Editing an antibody against NAD(P)H-quinone oxidoreductase subunit O

The target was subunit O of NAD(P)H-quinone oxidoreductase from Synechocystis sp.: MAAKMKKGSLVRVIRAQLENSLEAQASDRRLPDYLFHSKGEVLDLNEEYALVRFYVPTPNVWLRLDQIEALA

The starting antibody Fv, numbered sequentially along its heavy (HC) and light (LC) chains, was: VH: QVQLQQSGPRLVRPSQTLSLTCAISGDSITSGGVSWSWIRQSPSRGLEWLGRTYYTSSWYNDYAVSVKSRITVNPDTSRNQFTLQLNSVTPEDTALYYCARTISDKSQEGFDYWGQGTLVTVSS VL: QSALTQPASVSGSPGQSITISCTGTSSDGGRILGVTWYQQHPDKAPKVLLYYVDKRPSGVSSRFSGSKSGNTASLTISGLQAEDQADYHCSSKLIFFPYVFGGGTKLTVL

Folding the sequences together gives this model.
């Protein structure tokens, strides 16, 4: 069953989807560790993107919906 | 009340390093959920974000592609300040330089506190 | 070149409404996800008018409103006043972490 993304959903980043993205090419090639090792919470979303807050006190990040996956 | 106070030289010769400092009062440079940026403004390019630093369990930096080979942004926790170093400057780096903090709202879209600005001229 | 396109100038008479646009210019990174608008008077740092498209900070007049449709954000100033004469900038946080600004719009109040 496909996961339904909404505000409050817990998520994690899909490493392969982020590392191969155009967004990663626009940044320094070294991505912060917390993207891959912390759970995130969806604060807001639209049809393509989610604003994600990680469980460490970091800047929030807009990610594509296909770069994240819901946790249980 | 958050205030950002800038300091540094206003004249830099070509090929040298531009160095500016931003001192923070009313907030901590290690505050979670915000980041600390340098932004410059020139007639030819308008406002241009250069880079940022922020703290979570360790320090992270992000730099604009256009300057990433020449820029360093360093935090100084003991003085509650951060610096810009831009190497190998040319006259095209002449601009009004600002430091700024991200909006602390959950969106973090934009910059709510700005330093007073420092006009840096790169000239022989 | 700015990744966000704004008109170079707009003008209006006192009491009128005007709208300033901000449009992403690139298929690869000019997407507008949230937008922040700034007002800048001569010799002053930019001041936030709206953030996250339409949210207004405390102390900013309700004459300033924002909207977004597709890849274009709009700032509307209603009841135009002489003190609204200034430069207006948009910014967007790109996907992930870089920020970009529009080229700026000079508003003249006639």
């Amino acid at each position: 069953m496909a996961a339904k993304m909404k505000k409050g959903s817990l998520v994690r980043v899909i490493r392969a989807q982020l590392e191969n993205s155009l967004e990663a090419q626009a940044s320094d090639r070294r991505l912060p560790d917390y993207l891959f090792h912390s759970k995130g919470e969806v604060l807001d979303l639209n049809e393509e993107y989610a604003l994600v807050r990680f469980y460490v006190p970091t800047p929030n990040v807009w990610l594509r919906l296909d770069q994240i996956e819901a946790l249980a | 009340q958050v205030q950002l106070q800038q300091s540094g030289p206003r004249l830099v010769r070509p090929s040298q390093t531009l160095s500016l400092t931003c001192a923070i009062s009313g907030d901590s440079i290690t505050s979670g959920g915000v980041s600390w940026s340098w932004i410059r403004q020139s007639p030819s390019r308008g406002l241009e974000w250069l880079g940022r630093t922020y703290y979570t369990s360790s320090w992270y930096n992000d730099y604009a592609v256009s300057v990433k080979s020449r820029i360093t942004v360093n935090p100084d926790t003991s003085r509650n300040q951060f610096t810009l170093q831009l190497n190998s400057v040319t006259p095209e780096d002449t601009a009004l330089y600002y430091c700024a903090r991200t909006i602390s709202d959950k969106s973090q879209e934009g910059f709510d506190y700005w330093g007073q600005g420092t006009l840096v001229t790169v000239s022989s | 070149q700015s990744a966000l396109t704004q008109p170079a100038s707009v003008s209006g008479s006192p009491g009128q409404s005007i709208t300033i646009s901000c449009t992403g210019t690139s298929s690869d990174g000019g997407r507008i996800l949230g937008v922040t608008w700034y007002q800048q008077h001569p010799d002053k740092a930019p001041k936030v008018l709206l953030y996250y498209v339409d949210k207004r900070p405390s102390g900013v007049s309700s004459r300033f409103s924002g909207s977004k449709s597709g890849n274009t954000a709009s700032l509307t100033i209603s009841g135009l006043q002489a003190e609204d004469q200034a430069d207006y900038h948009c910014s967007s946080k790109l996907i992930f972490f870089p920020y970009v600004f529009g080229g700026g719009t000079k508003l003249t109040v006639l």

All structures and binding outcomes here were computed rather than measured.

The first variant was LC I95W/F96L, in CDR-L3. The starting antibody had no reliable placement on the target, so the old residues' contacts were unknown. With these edits installed, it was predicted to be an equivalent binder. Its placement stayed uncertain, and the starting design remained the parent.

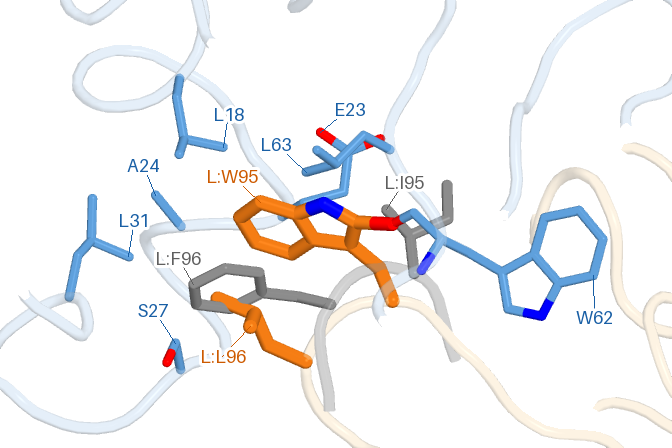
LC I95W/F96L, with old side chains in gray, new ones in orange, and target residues including L18, E23 and W62 in blue. In every panel, a dashed line is a polar contact in that particular model; some don't hold up in repeat predictions, and the text doesn't count them.

HC T56Y/K106R changed CDR-H2 and CDR-H3, again with no known contacts to start from. Binding was computed to be tighter, and this became the parent. A defined complex emerged, with HC Y56 against target Y34, V56, P57 and T58. HC R106 formed a salt bridge with target E41, despite the positive R53 nearby, and a backbone hydrogen bond to target N60. Either the broad ring or the charge pair may have anchored it.

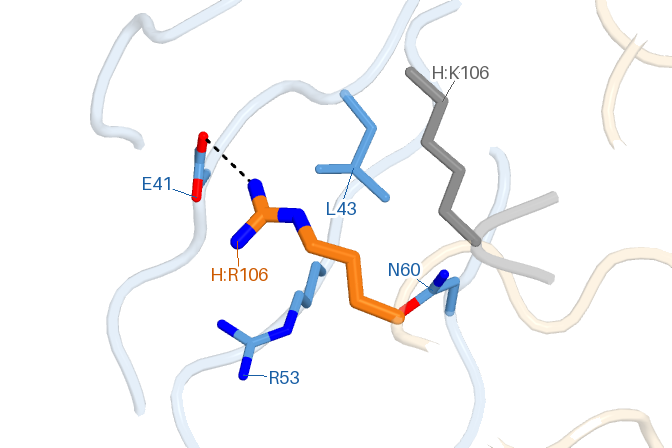
HC K106R beside target E41, L43, R53 and N60.

HC N61E/R106V/Q108L replaced that arginine, an asparagine grazing target R29 and a glutamine resting on target P59. It was likely a setback. The antibody could no longer be placed reliably, perhaps because two greasy side chains suited the partly charged patch facing CDR-H3 poorly.

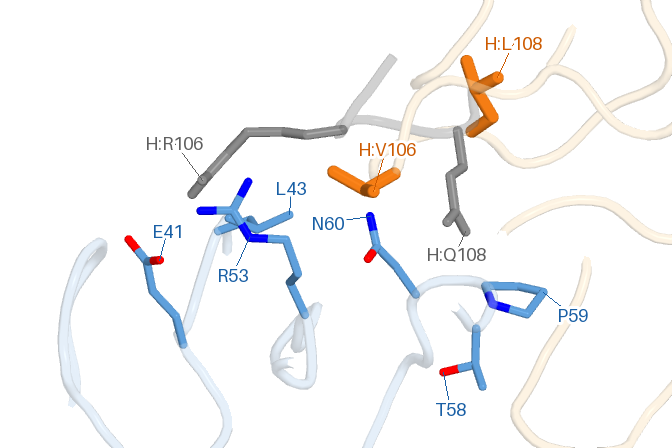
HC R106V/Q108L with target E41, R53, P59 and N60.

In LC G29H/Y52S/F96Y, the old glycine skimmed target N46 and E48, the tyrosine hydrogen-bonded to target D44, and the phenylalanine lay against target L22 and E23. When these edits went in, predicted affinity held, and the parent was kept. The antibody shifted, LC H29 and S52 made no lasting contact, and LC Y96 met target E23, A26 and L31. Gains may have offset losses.

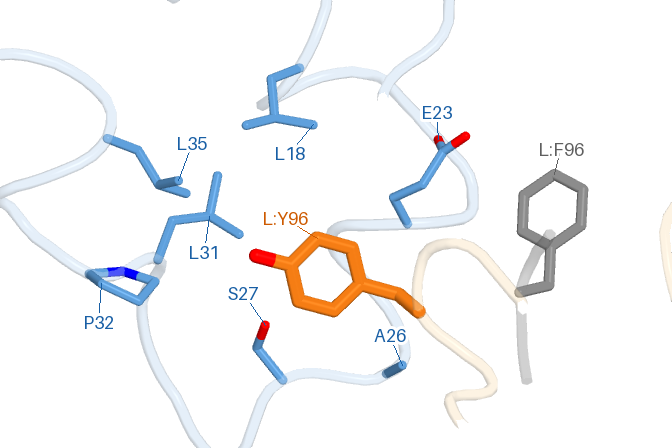
LC F96Y near target E23, A26 and L31, with the parent overlaid on the new pose.

HC Y54N with LC G30Y/L33K altered a tyrosine that hydrogen-bonded to target Y34 and touched P59, a glycine near target N46, and a leucine against target D44 and W62. The result was predicted to be an inferior binder. No dependable complex formed, plausibly because polar replacements gave up the ring's and the leucine's packing.

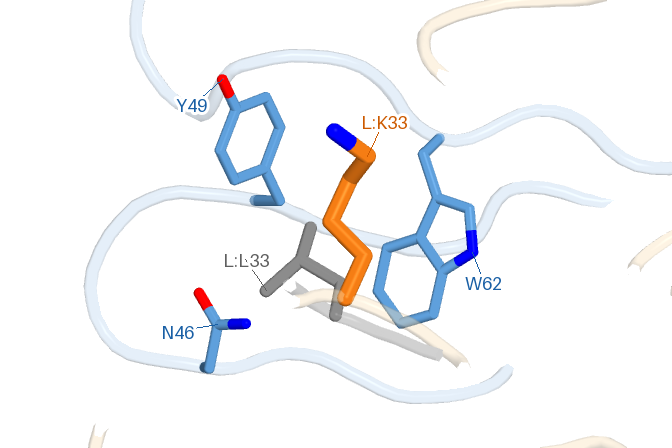
LC L33K near target N46, Y49 and W62, with the parent overlaid on the new pose.

HC G33Y/Y56T/R106Y changed a CDR-H1 glycine whose backbone bonded to target P57, along with both residues adopted earlier. Computed binding was about unaltered, so the parent stayed. In a shifted complex, HC Y33 covered target P57, HC T56 touched target Y34 and T58, and the HC Y106 backbone bonded to target R53 and N60. One ring on P57 may have substituted for another.

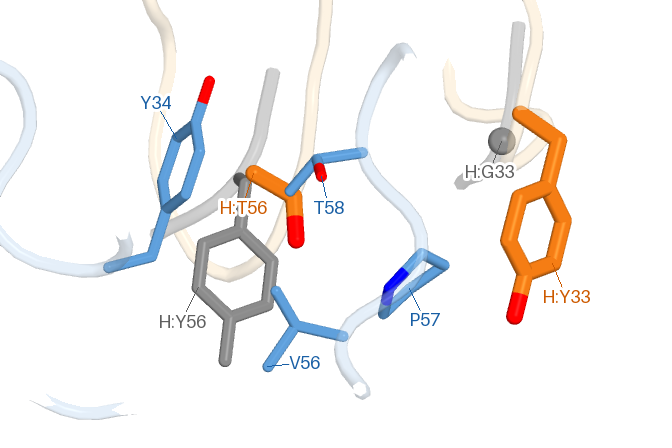
HC G33Y/Y56T with target Y34, V56, P57 and T58.

HC R106K/Q108R replaced the partners of target E41 and P59. This pair was likely a step backward. The model gave no trustworthy placement, though an extra positive charge in a loop already near target R53 could have been unwelcome.

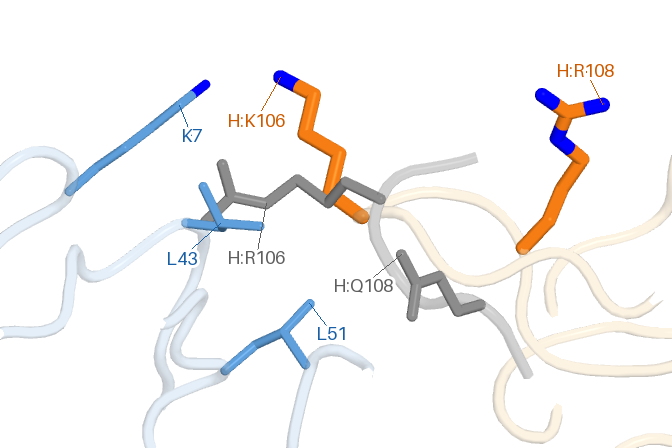
HC R106K/Q108R near target K7, L43 and L51, with the parent overlaid on the new pose.

HC G33Y with LC K93Q/I95P edited the glycine at target P57, a lysine barely reaching target N60 and W62, and an isoleucine on target Y49. When these went in, predicted affinity rose sharply, making this the parent. The antibody shifted, and HC Y33 kept its backbone bond while adding packing against target P57. LC Q93 touched and hydrogen-bonded to target W62, and LC P95 sat on target Y49. Proline may have stiffened CDR-L3 in a useful shape, but no edit could be credited alone.

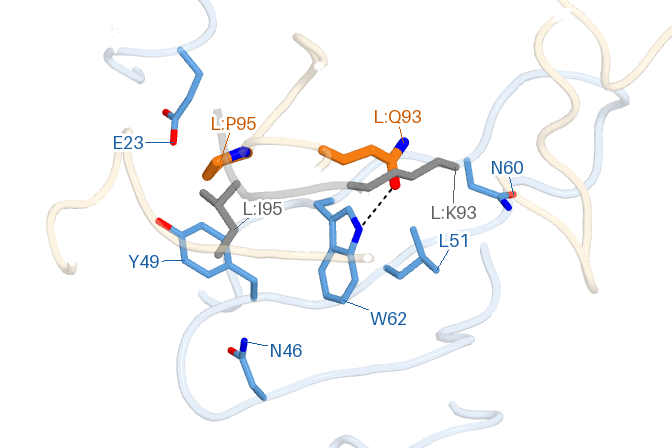
LC K93Q/I95P with target Y49, N60 and W62.

LC R31K/G34V/F96L changed an arginine that paired with target E48 and leaned on Y49, a glycine grazing target W62, and a phenylalanine among target L18, E23, L31 and L63. With these installed, the binder was modelled as inferior. LC K31 lost the salt bridge, LC V34 pressed on target D44, L51 and W62, and LC L96 gained a backbone bond to target W62. The lost bridge or crowding by valine may have outweighed that gain.

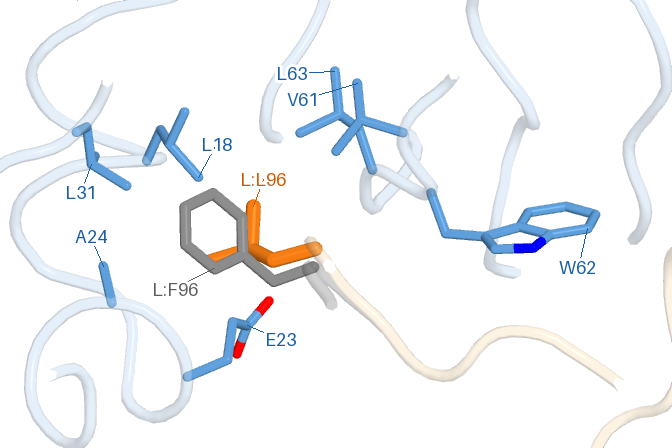
LC F96L among target L18, E23, A24 and W62.

HC Y54V/R106Q with LC P95N replaced the ring on target Y34, T58 and P59, the partner of target E41, and the proline on target Y49. Computed binding was far weaker. The antibody moved, HC V54 kept only target P59, and HC Q106 made no salt bridge. LC N95 bonded to the backbone of target W62, apparently too little compensation.

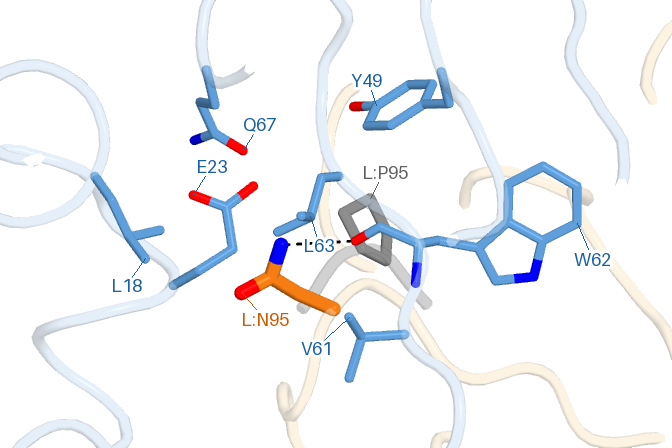
LC P95N with target E23, Y49 and W62.

HC R106K with LC R31K/G34S swapped the arginines paired with target E41 and E48 and the glycine beside target W62. It was likely a wash, and the parent stood. Both lysines kept the salt bridges, and LC S34 hydrogen-bonded to target W62. Keeping the charges seemed sufficient here.

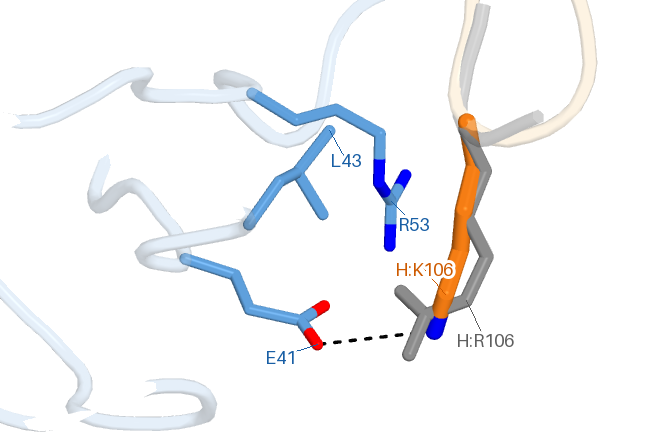
HC R106K beside target E41, L43 and R53.

LC R31K/L94A/F96L changed the partner of target E48, a leucine with no steady contact, and the phenylalanine by target L18. With these in, predicted affinity rose slightly, giving a new parent. LC K31 kept its bridge, LC A94 brushed target W62, and LC L96 nestled against target L18, E23, A24 and L31 while bonding backbone to backbone with W62. The earlier LC R31K/G34V/F96L shared two of these edits, suggesting that its valine hurt, this alanine helped, or both.

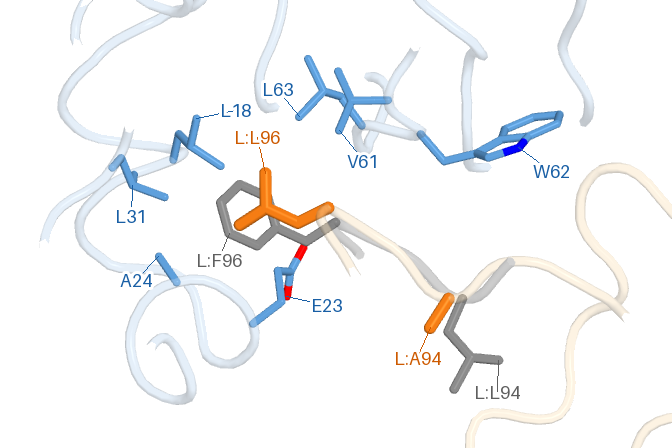
LC L94A/F96L with target L18, E23, A24 and W62.

HC S104Q with LC L33Y/P95H enlarged a serine at target P59 and N60, a leucine on target Y49 and W62, and the proline on target E23 and Y49. The binder was predicted to be far inferior. HC Q104 kept similar contacts, LC Y33 reached target D44 through N46, and LC H95 bonded to target Q67. But the bridge to target E48 and the LC Q93 bond to target W62 vanished, so the added bulk may have displaced more useful interactions.

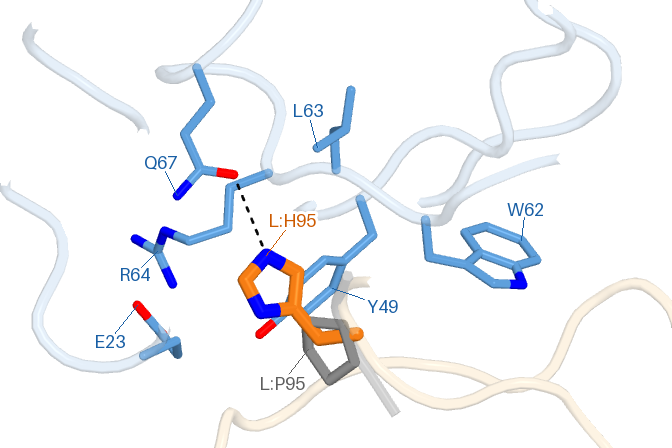
LC P95H with target E23, Y49, R64 and Q67.

HC R106K with LC G34S/Q93R edited the partner of target E41 and two neighbors of target W62, one grazing it and one hydrogen-bonded. Computed binding was weaker. LC S34 bonded to target W62 and LC R93 to the target N60 backbone, but HC K106 lost the salt bridge, a possible cause.

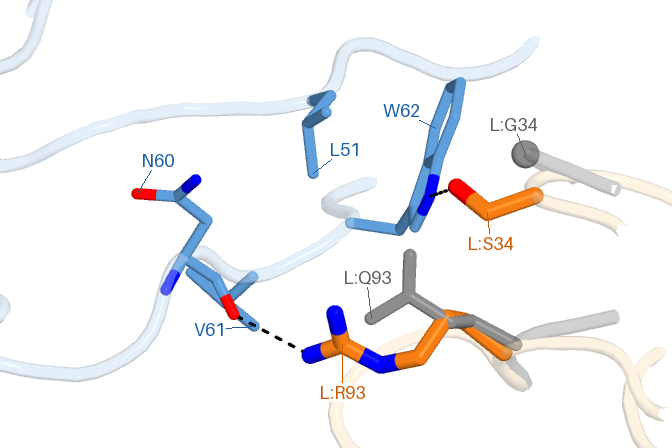
LC G34S/Q93R with target L51, N60 and W62.

HC G32R/W59R with LC P95N replaced a glycine skimming target P57, a tryptophan without lasting contact, and the proline on target E23 and Y49. This was likely a major setback. HC R32 lay on target P57, but LC N95 hardly reached the target and HC Y33 lost its backbone bond. Both chains appeared to sit less well.

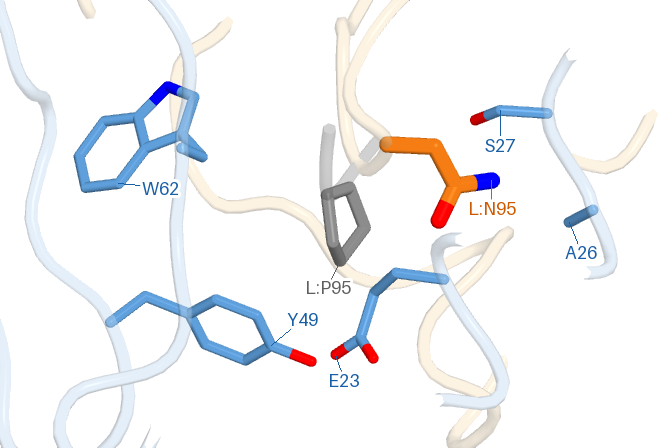
LC P95N near target E23, A26, S27 and Y49.

HC N61W with LC G34Y/P95I changed an asparagine just reaching target D28 and R29, the glycine by target W62, and the same proline. When these went in, predicted affinity fell. The HC W61 backbone bonded to target R29, and LC I95 kept proline's partners. LC Y34 met target D44 and W62, perhaps crowding its own loop, since LC K31 lost its bridge and LC L33 its packing.

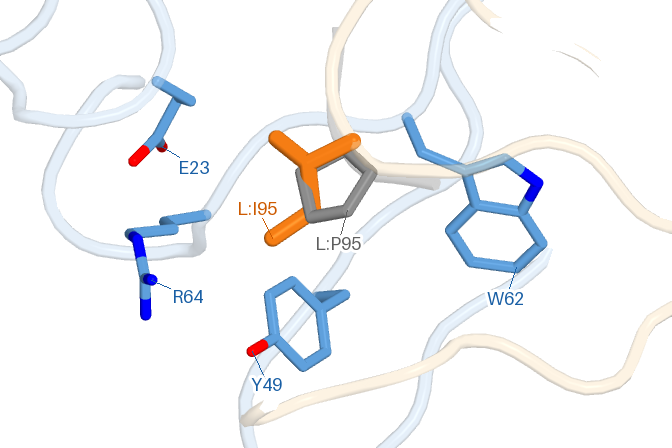
LC P95I with target E23, Y49 and W62.

HC Y56I with LC P95L/L96V replaced the ring spanning target Y34 and V56 through T58, the proline on target Y49, and the leucine bonded to target W62. With these installed, the binder was expected to be much inferior. No reliable complex remained to explain why, though both chains had lost well-seated residues.

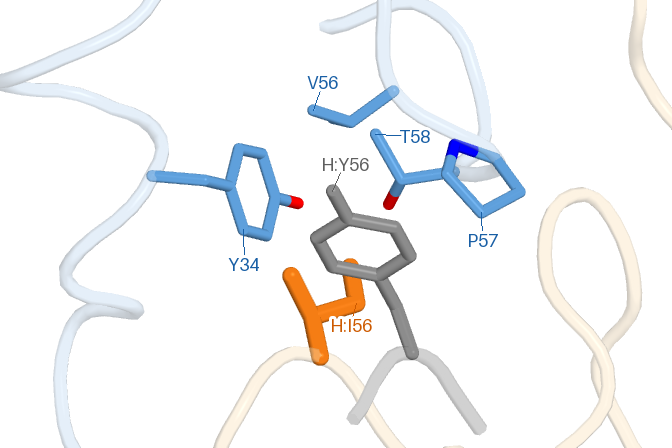
HC Y56I with target Y34, V56, P57 and T58.

HC R106K/F111M with LC Q93R changed the partner of target E41, a phenylalanine with no steady target contact, and the glutamine on target W62. Computed binding was slightly tighter, and the edits were kept. HC K106 held the bridge and lay along target L43 and R53, while LC R93 rested on target W62 and bonded to the N60 backbone. The same two edits had fared worse alongside LC G34S, so omitting that serine or adding the methionine probably mattered, although HC M111 made no lasting target contact.

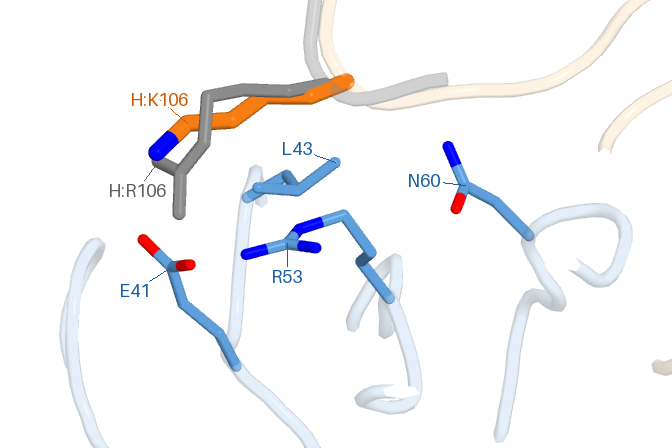
HC R106K with target E41, L43, R53 and N60.

That variant was the best overall, carrying HC G33Y/T56Y/F111M and LC R31K/K93R/L94A/I95P/F96L, with HC 106 back at its original lysine. It was predicted to bind far better than the start, with moderate confidence in the interface.

Its sequence was: VH: QVQLQQSGPRLVRPSQTLSLTCAISGDSITSGYVSWSWIRQSPSRGLEWLGRTYYYSSWYNDYAVSVKSRITVNPDTSRNQFTLQLNSVTPEDTALYYCARTISDKSQEGMDYWGQGTLVTVSS VL: QSALTQPASVSGSPGQSITISCTGTSSDGGKILGVTWYQQHPDKAPKVLLYYVDKRPSGVSSRFSGSKSGNTASLTISGLQAEDQADYHCSSRAPLFPYVFGGGTKLTVL

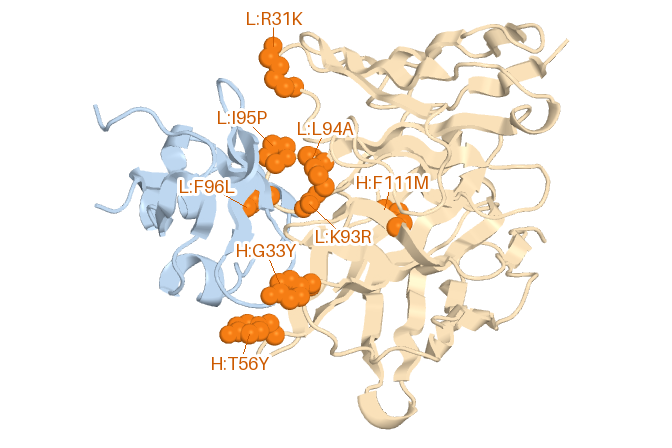
The final complex, with the target pale blue, the binder pale orange and side chains that differ from the start as orange spheres.

The predictions favored tyrosines at HC 33, 54 and 56, joined by HC Y60, to cover target Y34 and the stretch from V56 to P59, where flat rings suited the exposed prolines. HC S104 and D105 supplied hydrogen bonds to target N60. Lysine or arginine at HC 106 could pair with target E41, although tyrosine was tolerated in one combination.

On the light chain, they favored leucine at LC 33 and proline at LC 95 against target Y49, glutamine or arginine at LC 93 against target W62, and leucine at LC 96 by target L18 and A24. They disfavored variants that put bulk at LC 34, removed the ring at HC 54, or replaced LC P95 once it was present. Those edits always came with others, so individual blame remained an inference, but new contacts repeatedly failed to make up for disturbing the established ones.